The starting design is a 70-residue minibinder whose two helices lie along a helical stretch of its target, the bacterial large ribosomal subunit protein uL10.

Target sequence: MASEKVLEAKKAKVVKLTEQLQSAVSCVFVDYKGITVEQDTKLRKELREAGVHYSVEKNTMLRFALHNIGMNDFDGILEGTTAVAISNDDQTAPARILGKFAETQDDKFNLKAGFVEGVAYDQAGVMALSKIPSKDVLLAQLVGSLQGPIQKLAATVKAVADSKSDDAA

Starting design: SKAARKARQLREIAEIKAEFDRHYAKYGSFAEILSPGQPELAAEIERLLSIPKGRFDALEDEGLRLVALP

The two are predicted to dock like this:
């Protein structure tokens, strides 16, 4: 009797998690332990402001839900503590926010794996995703970071030209 | 000597190219990572990279031509 209620609650949780993962544009799985309540509150606020759903989930429930949507590549990372971050409309926000946060936590918080639009990424892949700025910041940084070397080269070309004029004199 | 100055000028151009290439490769890698999930953004990054690359290549070609002059 009590076992049947517990089983039904677990099945309902897996169904809900399956629906969330199936609708996700991007998802990141993290390993966390021992972060302070203050740090957790700041992280959850930033994720909420970016429209990212964040929850601690049992590995067995995640495994069932991921298998339900045909994603079987994550079984190996579903150990220890796991939290999941899901966005329905931003491909990089979960990885970016969680990756930036992880840099401040001295191995208390680590990205494990993730997926974007149905494509699975291992730890190295999600870490690479996490370094991608938001669109506007990325495009501004791209424009700004290449102008310096171009300006240096233009000045160098002028200096070479000047040295040839001096030689001719 | 003129030979020593040419060698220094070539070295300076090469150092600036290395700096440019590091920045260019960084953003090229983001375009590659994003392409399965964000093809429009990846394409925009690739297009925007091509403009400064073309400008840099033209300046490099002119610099190398000038250094080679007697």
């Amino acid at each position: 009797m009590a076992s049947e209620k517990v089983l039904e609650a677990k099945k309902a949780k897996v169904v809900k998690l399956t629906e969330q993962l199936q609708s996700a544009v991007s998802c990141v799985f993290v390993d966390y332990k021992g972060i302070t309540v203050e740090q957790d509150t700041k992280l959850r606020k930033e994720l909420r402001e970016a429209g990212v759903h964040y929850s601690v989930e049992k590995n067995t429930m995640l495994r069932f839900a991921l298998h339900n949507i045909g994603m079987n590549d994550f079984d190996g990372i579903l150990e220890g503590t796991t939290a999941v971050a899901i966005s329905n409309d931003d491909q990089t926000a979960p990885a970016r926010i969680l990756g930036k946060f992880a840099e401040t936590q001295d191995d208390k918080f680590n990205l494990k794996a993730g997926f974007v639009e149905g494509v699975a990424y291992d730890q190295a892949g999600v870490m690479a995703l996490s370094k991608i700025p938001s669109k506007d910041v990325l495009l501004a940084q791209l424009v700004g970071s290449l102008q310096g070397p171009i300006q240096k080269l233009a000045a160098t070309v002028k200096a070479v030209a000047d040295s040839k004029s001096d030689d001719a004199a | 000597s003129k030979a020593a100055r040419k060698a220094r000028q070539l070295r300076e151009i090469a150092e600036i190219k290395a700096e440019f290439d590091r920045h260019y490769a960084k953003y090229g890698s983001f375009a590659e990572i994003l392409s399965p999930g964000q093809p429009e953004l990846a394409a925009e990054i690739e297009r925007l990279l091509s403009i400064p690359k073309g400008r840099f290549d033209a300046l490099e070609d002119e610099g190398l031509r000038l250094v080679a002059l007697p």

The binder's I13, I16, F20, F56 and L59 cover a nonpolar patch formed by the target's L146, P149, I150, L153 and A154. Nearer the connecting loop, binder Y27, F30 and I45 gather around target L138, while both ends of the binder lie near target K164. All structures and binding effects described here, however plausible, are computed predictions rather than measurements. Each variant is compared with the baseline, the best design so far, and every substitution is in the binder.

## Position 66

Problem: L66, late in binder helix 2, rests against target V160 and A161. What does L66A do?

Solution: It is predicted to be very damaging, and the baseline stays. No reliable binding arrangement emerges. Alanine is probably too short to cover the nonpolar surface that leucine buries.

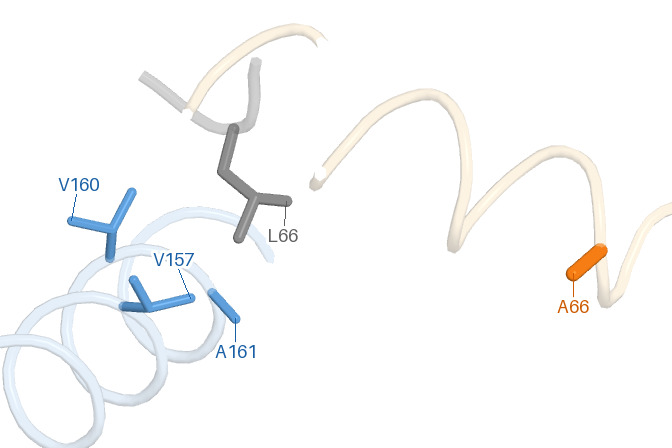
L66A overlaid on the baseline pose near target V157, V160 and A161, with the old side chain gray, the new one orange and target residues blue. The close-ups each come from a single predicted structure, whose polar contacts are dashed; a bond that most other predictions lack is treated as absent in the text.

## Positions 44 and 59

Problem: In helix 2, E44 only grazes target K135 and L139, while L59 sits against L153 and A154. How does E44P with L59V fare?

Solution: The pair is expected to hurt badly and is dropped. The binder can no longer be placed with confidence. Proline may disrupt the helix, and valine may leave a gap, but their effects cannot be separated.

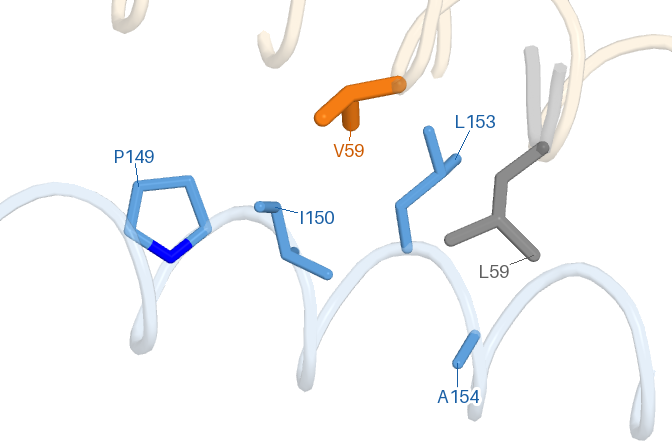
L59V overlaid on the baseline pose beside target P149, I150, L153 and A154.

## Position 27

Problem: Y27 in helix 1 lies against target L138, Q141 and L142. What follows from Y27R?

Solution: A large loss in binding is predicted, so tyrosine stays. The variant's placement is uncertain. Arginine likely suits this site poorly because it replaces a broad ring with a flexible, charged chain beside the target's leucines.

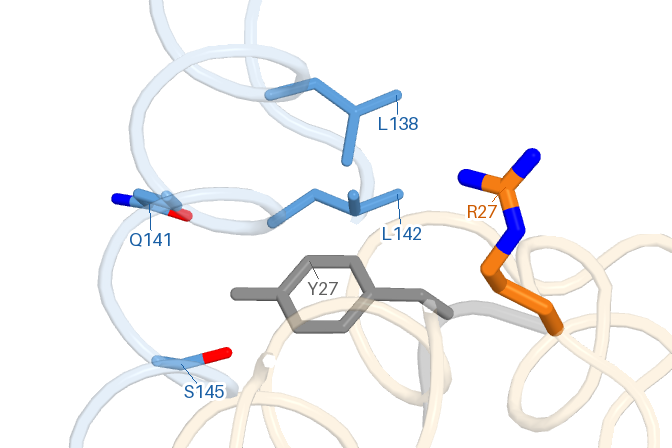
Y27R overlaid on the baseline pose beside target L138, Q141, L142 and S145.

## Positions 36 and 38

Problem: P36, near the end of helix 1, brushes target V119 and Y121, and the binder's loop residue Q38 meets target Q91. What happens with P36K and Q38M?

Solution: Together they are predicted to be severely damaging, and neither is kept. There is no dependable complex to explain why. Losing the rigid proline might alter the turn between the helices, though methionine could also contribute.

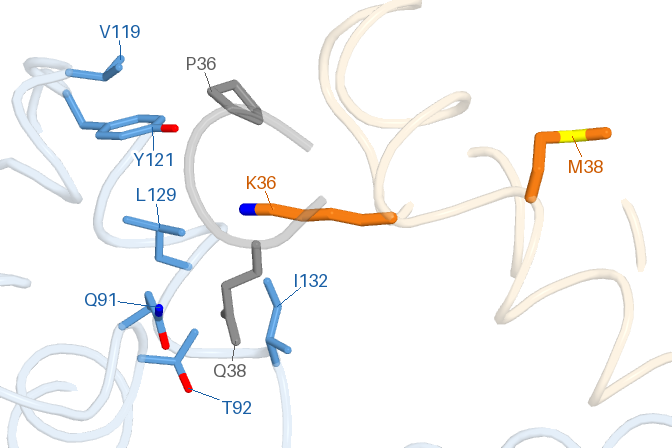
Q38M and P36K overlaid on the baseline pose near target Q91, T92, V119 and Y121.

## Position 52

Problem: P52 sits within helix 2 and touches target L146. What is the effect of P52H?

Solution: The substitution is predicted to be advantageous and enters the baseline. H52 keeps target L146 and adds I150. Elsewhere, binder L41 and E44 settle against target L139, and binder K2 forms a salt bridge with target D167. The gain may come from the ring's longer reach, from restoring the helical backbone hydrogen bond that proline cannot donate, or from both.

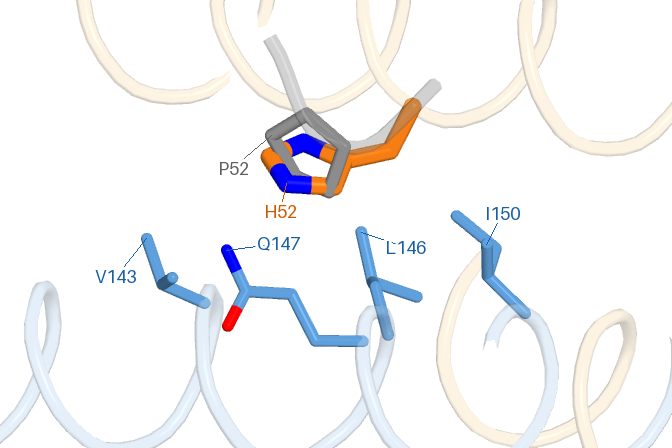
P52H beside target V143, L146, Q147 and I150.

## Positions 13 and 70

Problem: I13 in helix 1 contacts target L153, and the binder's terminal P70 hardly reaches target K164. How do I13V and P70V compare with the new baseline?

Solution: They are predicted to be tolerated, without a gain, and are not adopted. V13 still meets target L153, which may be why its smaller size matters little. V70 makes no lasting contact, and binder L69 stops packing against target K164.

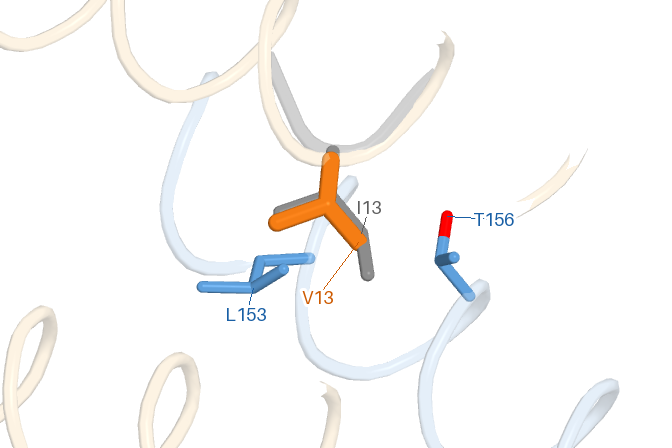
I13V beside target L153 and T156.

## Position 30

Problem: In the baseline, F30 of helix 1 nestles against target I132 and L138. What does F30D do?

Solution: This change is expected to hurt greatly, so phenylalanine remains. No trustworthy bound structure results. Aspartate is short and charged, and burying it against these nonpolar side chains would probably strip away its water with little in return.

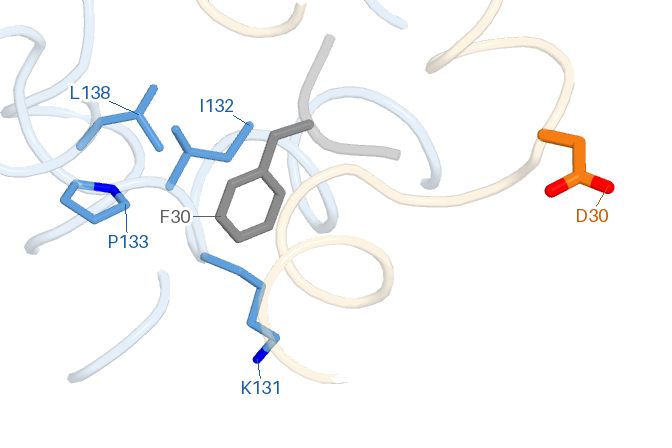
F30D overlaid on the baseline pose beside target K131, I132, P133 and L138.

## Position 66 again

Problem: Binder L66 still covers target V160 and A161. How does L66Y fare?

Solution: Predicted binding is about unchanged, and the baseline keeps leucine. Y66 holds the same partners and adds target V157, which binder E62 now also contacts. Set beside the alanine result, this suggests that the site needs enough nonpolar bulk, with no clear reward for more.

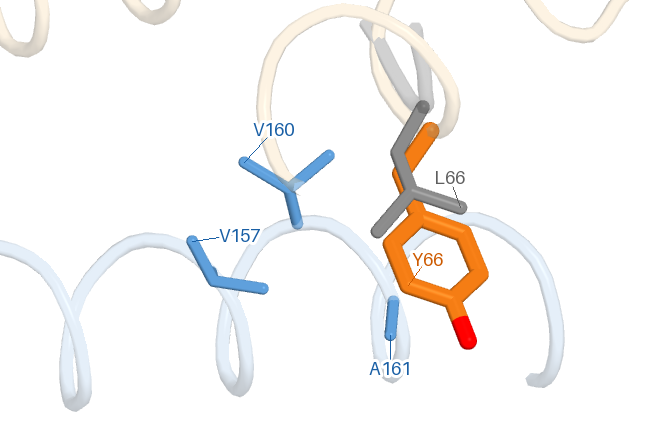
L66Y beside target V157, V160 and A161.

## Position 69

Problem: L69, in the binder's tail, leans on target K164 and hydrogen-bonds to it through the backbone. What comes of L69F?

Solution: It is predicted to be tolerated but is not carried forward. F69 keeps the hydrogen bond and loses the packing. Binder L66 gains packing and a backbone hydrogen bond to target K164 as V67 loses its own bond, and binder R5 is no longer near that like charge. Binder E62 gains target V157, while K2 loses its salt bridge. These exchanges plausibly cancel out.

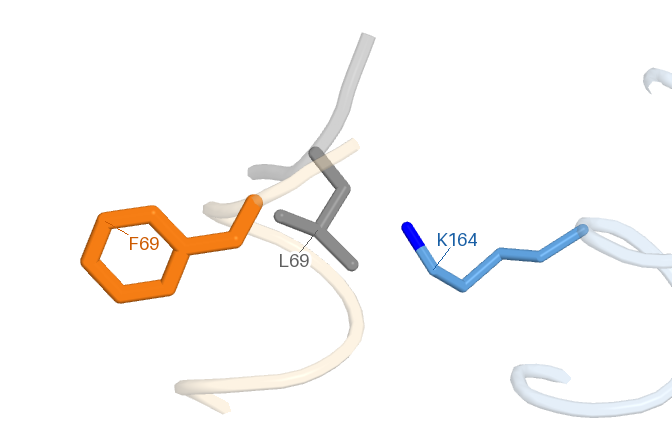
L69F beside target K164.

## Positions 30 and 66

Problem: Binder F30 touches target I132 and L138, and binder L66 touches V160 and A161. What happens when F30E accompanies L66M?

Solution: The combination is predicted to be highly damaging and is discarded. How it would sit on the target is unclear. Glutamate is the likelier cause, given the result with aspartate at the same nonpolar site, but L66M is not tested alone.

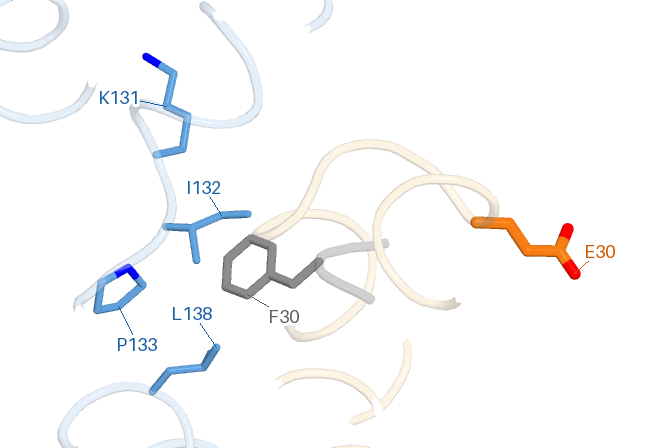
F30E overlaid on the baseline pose beside target K131, I132, P133 and L138.

## Positions 30 and 60

Problem: Binder F30 lies on target I132 and L138, whereas E60 in helix 2 only skims target L153. What do F30L and E60R do?

Solution: They are expected to hurt, so the baseline stands. L30 keeps the same partners, and R60 remains marginal. Binder Y27 loses target Q141, binder I33 loses target I132, and the K2 salt bridge disappears. Leucine may fill the site less well than phenylalanine, although the charge reversal at position 60 could also matter.

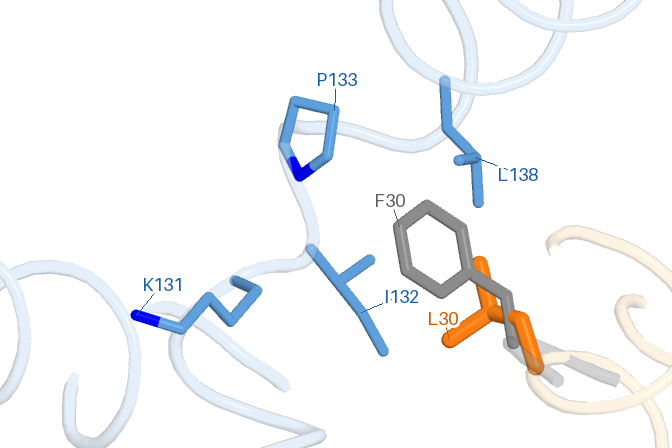
F30L beside target K131, I132, P133 and L138.

## Positions 34 and 45

Problem: L34 in helix 1 meets target I132, and I45 in helix 2 meets L138 and L142. How does L34F with I45L compare?

Solution: This variant is predicted to be damaging and is set aside. F34 adds target T92 and L138, L45 adds L139, and binder Y27 hydrogen-bonds to the backbone of target Q141. However, binder G37 loses its backbone hydrogen bond to target Y121, and Q38 leaves target V116. The reshaped side chains may displace the turn, at a cost that outweighs the new contacts.

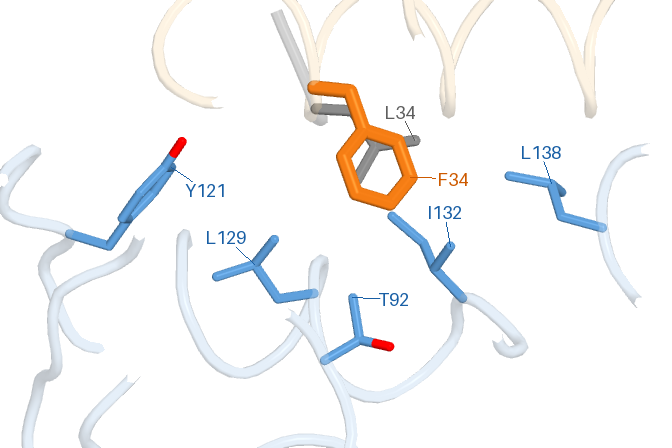
L34F beside target T92, Y121, L129, I132 and L138.

## Positions 48 and 62

Problem: In helix 2, L48 rests on target L142, and E62 scarcely touches V157. What is the effect of L48I with E62T?

Solution: The prediction is neutral, leaving the baseline as it is. I48 keeps target L142 and adds V143, while T62 stays peripheral. Binder L49 gains target L146, and Q38 loses target V116. Isoleucine probably preserves the nonpolar cover that leucine provides.

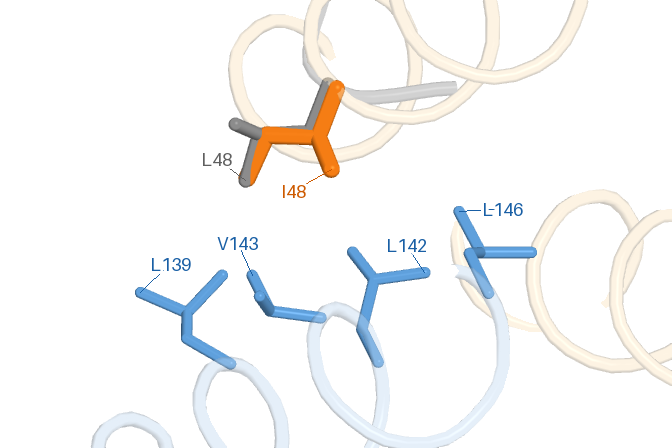
L48I beside target L139, L142, V143 and L146.

## Positions 36 and 48

Problem: Binder P36 lightly touches target V119 and Y121, and binder L48 contacts L142. What follows from P36K with L48M?

Solution: These substitutions are expected to hurt and are not retained. K36 now presses against target V119, and M48 still meets L142, so the contacts do not explain the loss. Both variants containing P36K fall behind, which hints that proline supports the turn, but neither isolates it.

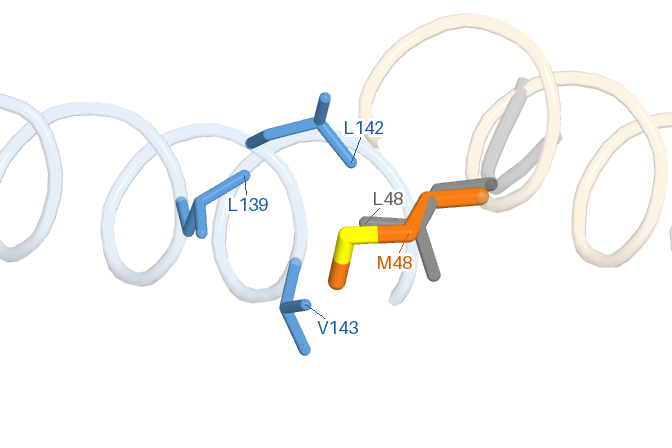
L48M beside target L139, L142 and V143.

## Positions 12 and 27

Problem: In helix 1, E12 touches and hydrogen-bonds to target T156, while Y27 covers L138, Q141 and L142. How do E12H and Y27W fare?

Solution: The pair is predicted to be damaging, and the baseline holds. Both new residues keep the old contacts, and W27 adds a hydrogen bond to target S145, but binder G37 loses its bond to target Y121. The larger ring might shift the binder, or the loss of glutamate's charge near target K152 might matter.

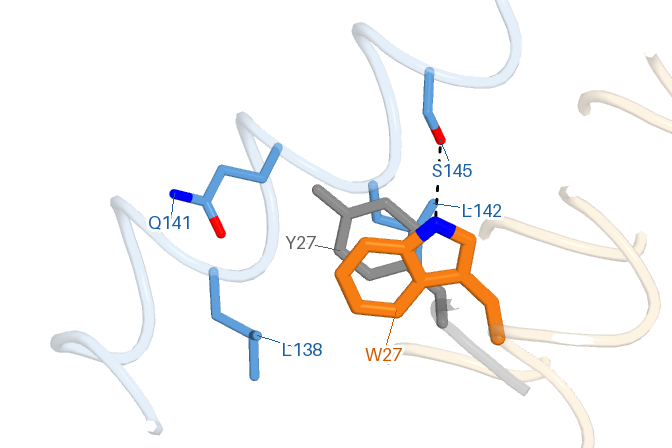
Y27W beside target L138, Q141, L142 and S145.

## Positions 23 and 38

Problem: H23 in helix 1 sits against target S145, and Q38 in the loop contacts target Q91 and V116. What do H23R and Q38H do?

Solution: They are expected to help, and both join the baseline. R23 keeps target S145, hydrogen-bonds to its backbone and reaches P149. H38 retains target Q91 but not V116. Arginine's long chain and hydrogen-bonding tip offer a plausible explanation, although the credit belongs to the pair.

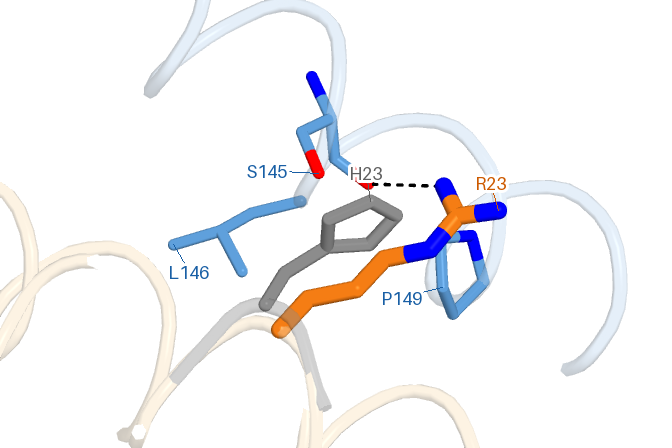
H23R beside target S145, L146 and P149.

## The resulting design

The best design carries H23R, Q38H and P52H. It is predicted to bind far better than the starting design, and its interface is modelled with confidence.

Final design: SKAARKARQLREIAEIKAEFDRRYAKYGSFAEILSPGHPELAAEIERLLSIHKGRFDALEDEGLRLVALP

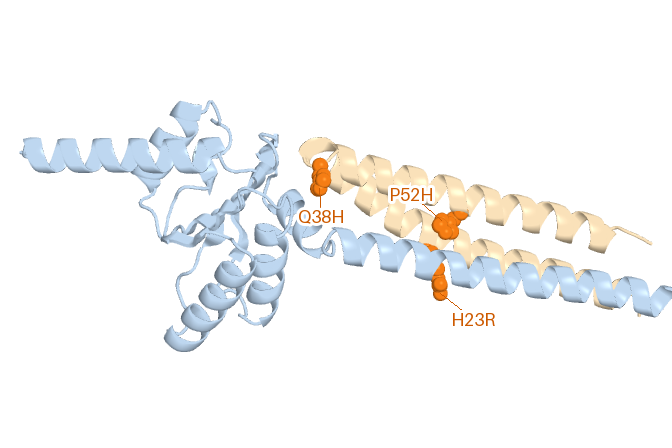
The whole final complex, with the target pale blue, the binder pale orange and the side chains that differ from the start as orange spheres.

## What this target wants

The predictions favor a continuous nonpolar face along the target from I132 to A161. Binder F20, F56 and L59 cover its middle. Single substitutions give the clearest evidence on either side: Y27 and F30 are favored as aromatic residues around target L138, and position 66 needs a substantial side chain, such as leucine or tyrosine, over target V160 and A161. Histidine is favored over proline at position 52, facing target L146 and I150.

Polar residues border this face in the model, with binder E12 at target T156, E19 at K152 and R5 at D167. Binder R23 and H38 are favored as a pair, facing target S145 and Q91 respectively. The binder's tail appears more forgiving, as do valine at position 13 and isoleucine at 48.

The predictions argue against arginine at position 27, acidic residues at 30 and alanine at 66. With less certainty, because the substitutions come in pairs, they also discourage adding proline within helix 2, replacing P36, or enlarging residues 27 and 34, where extra contacts come with the loss of the hydrogen bond between binder G37 and target Y121.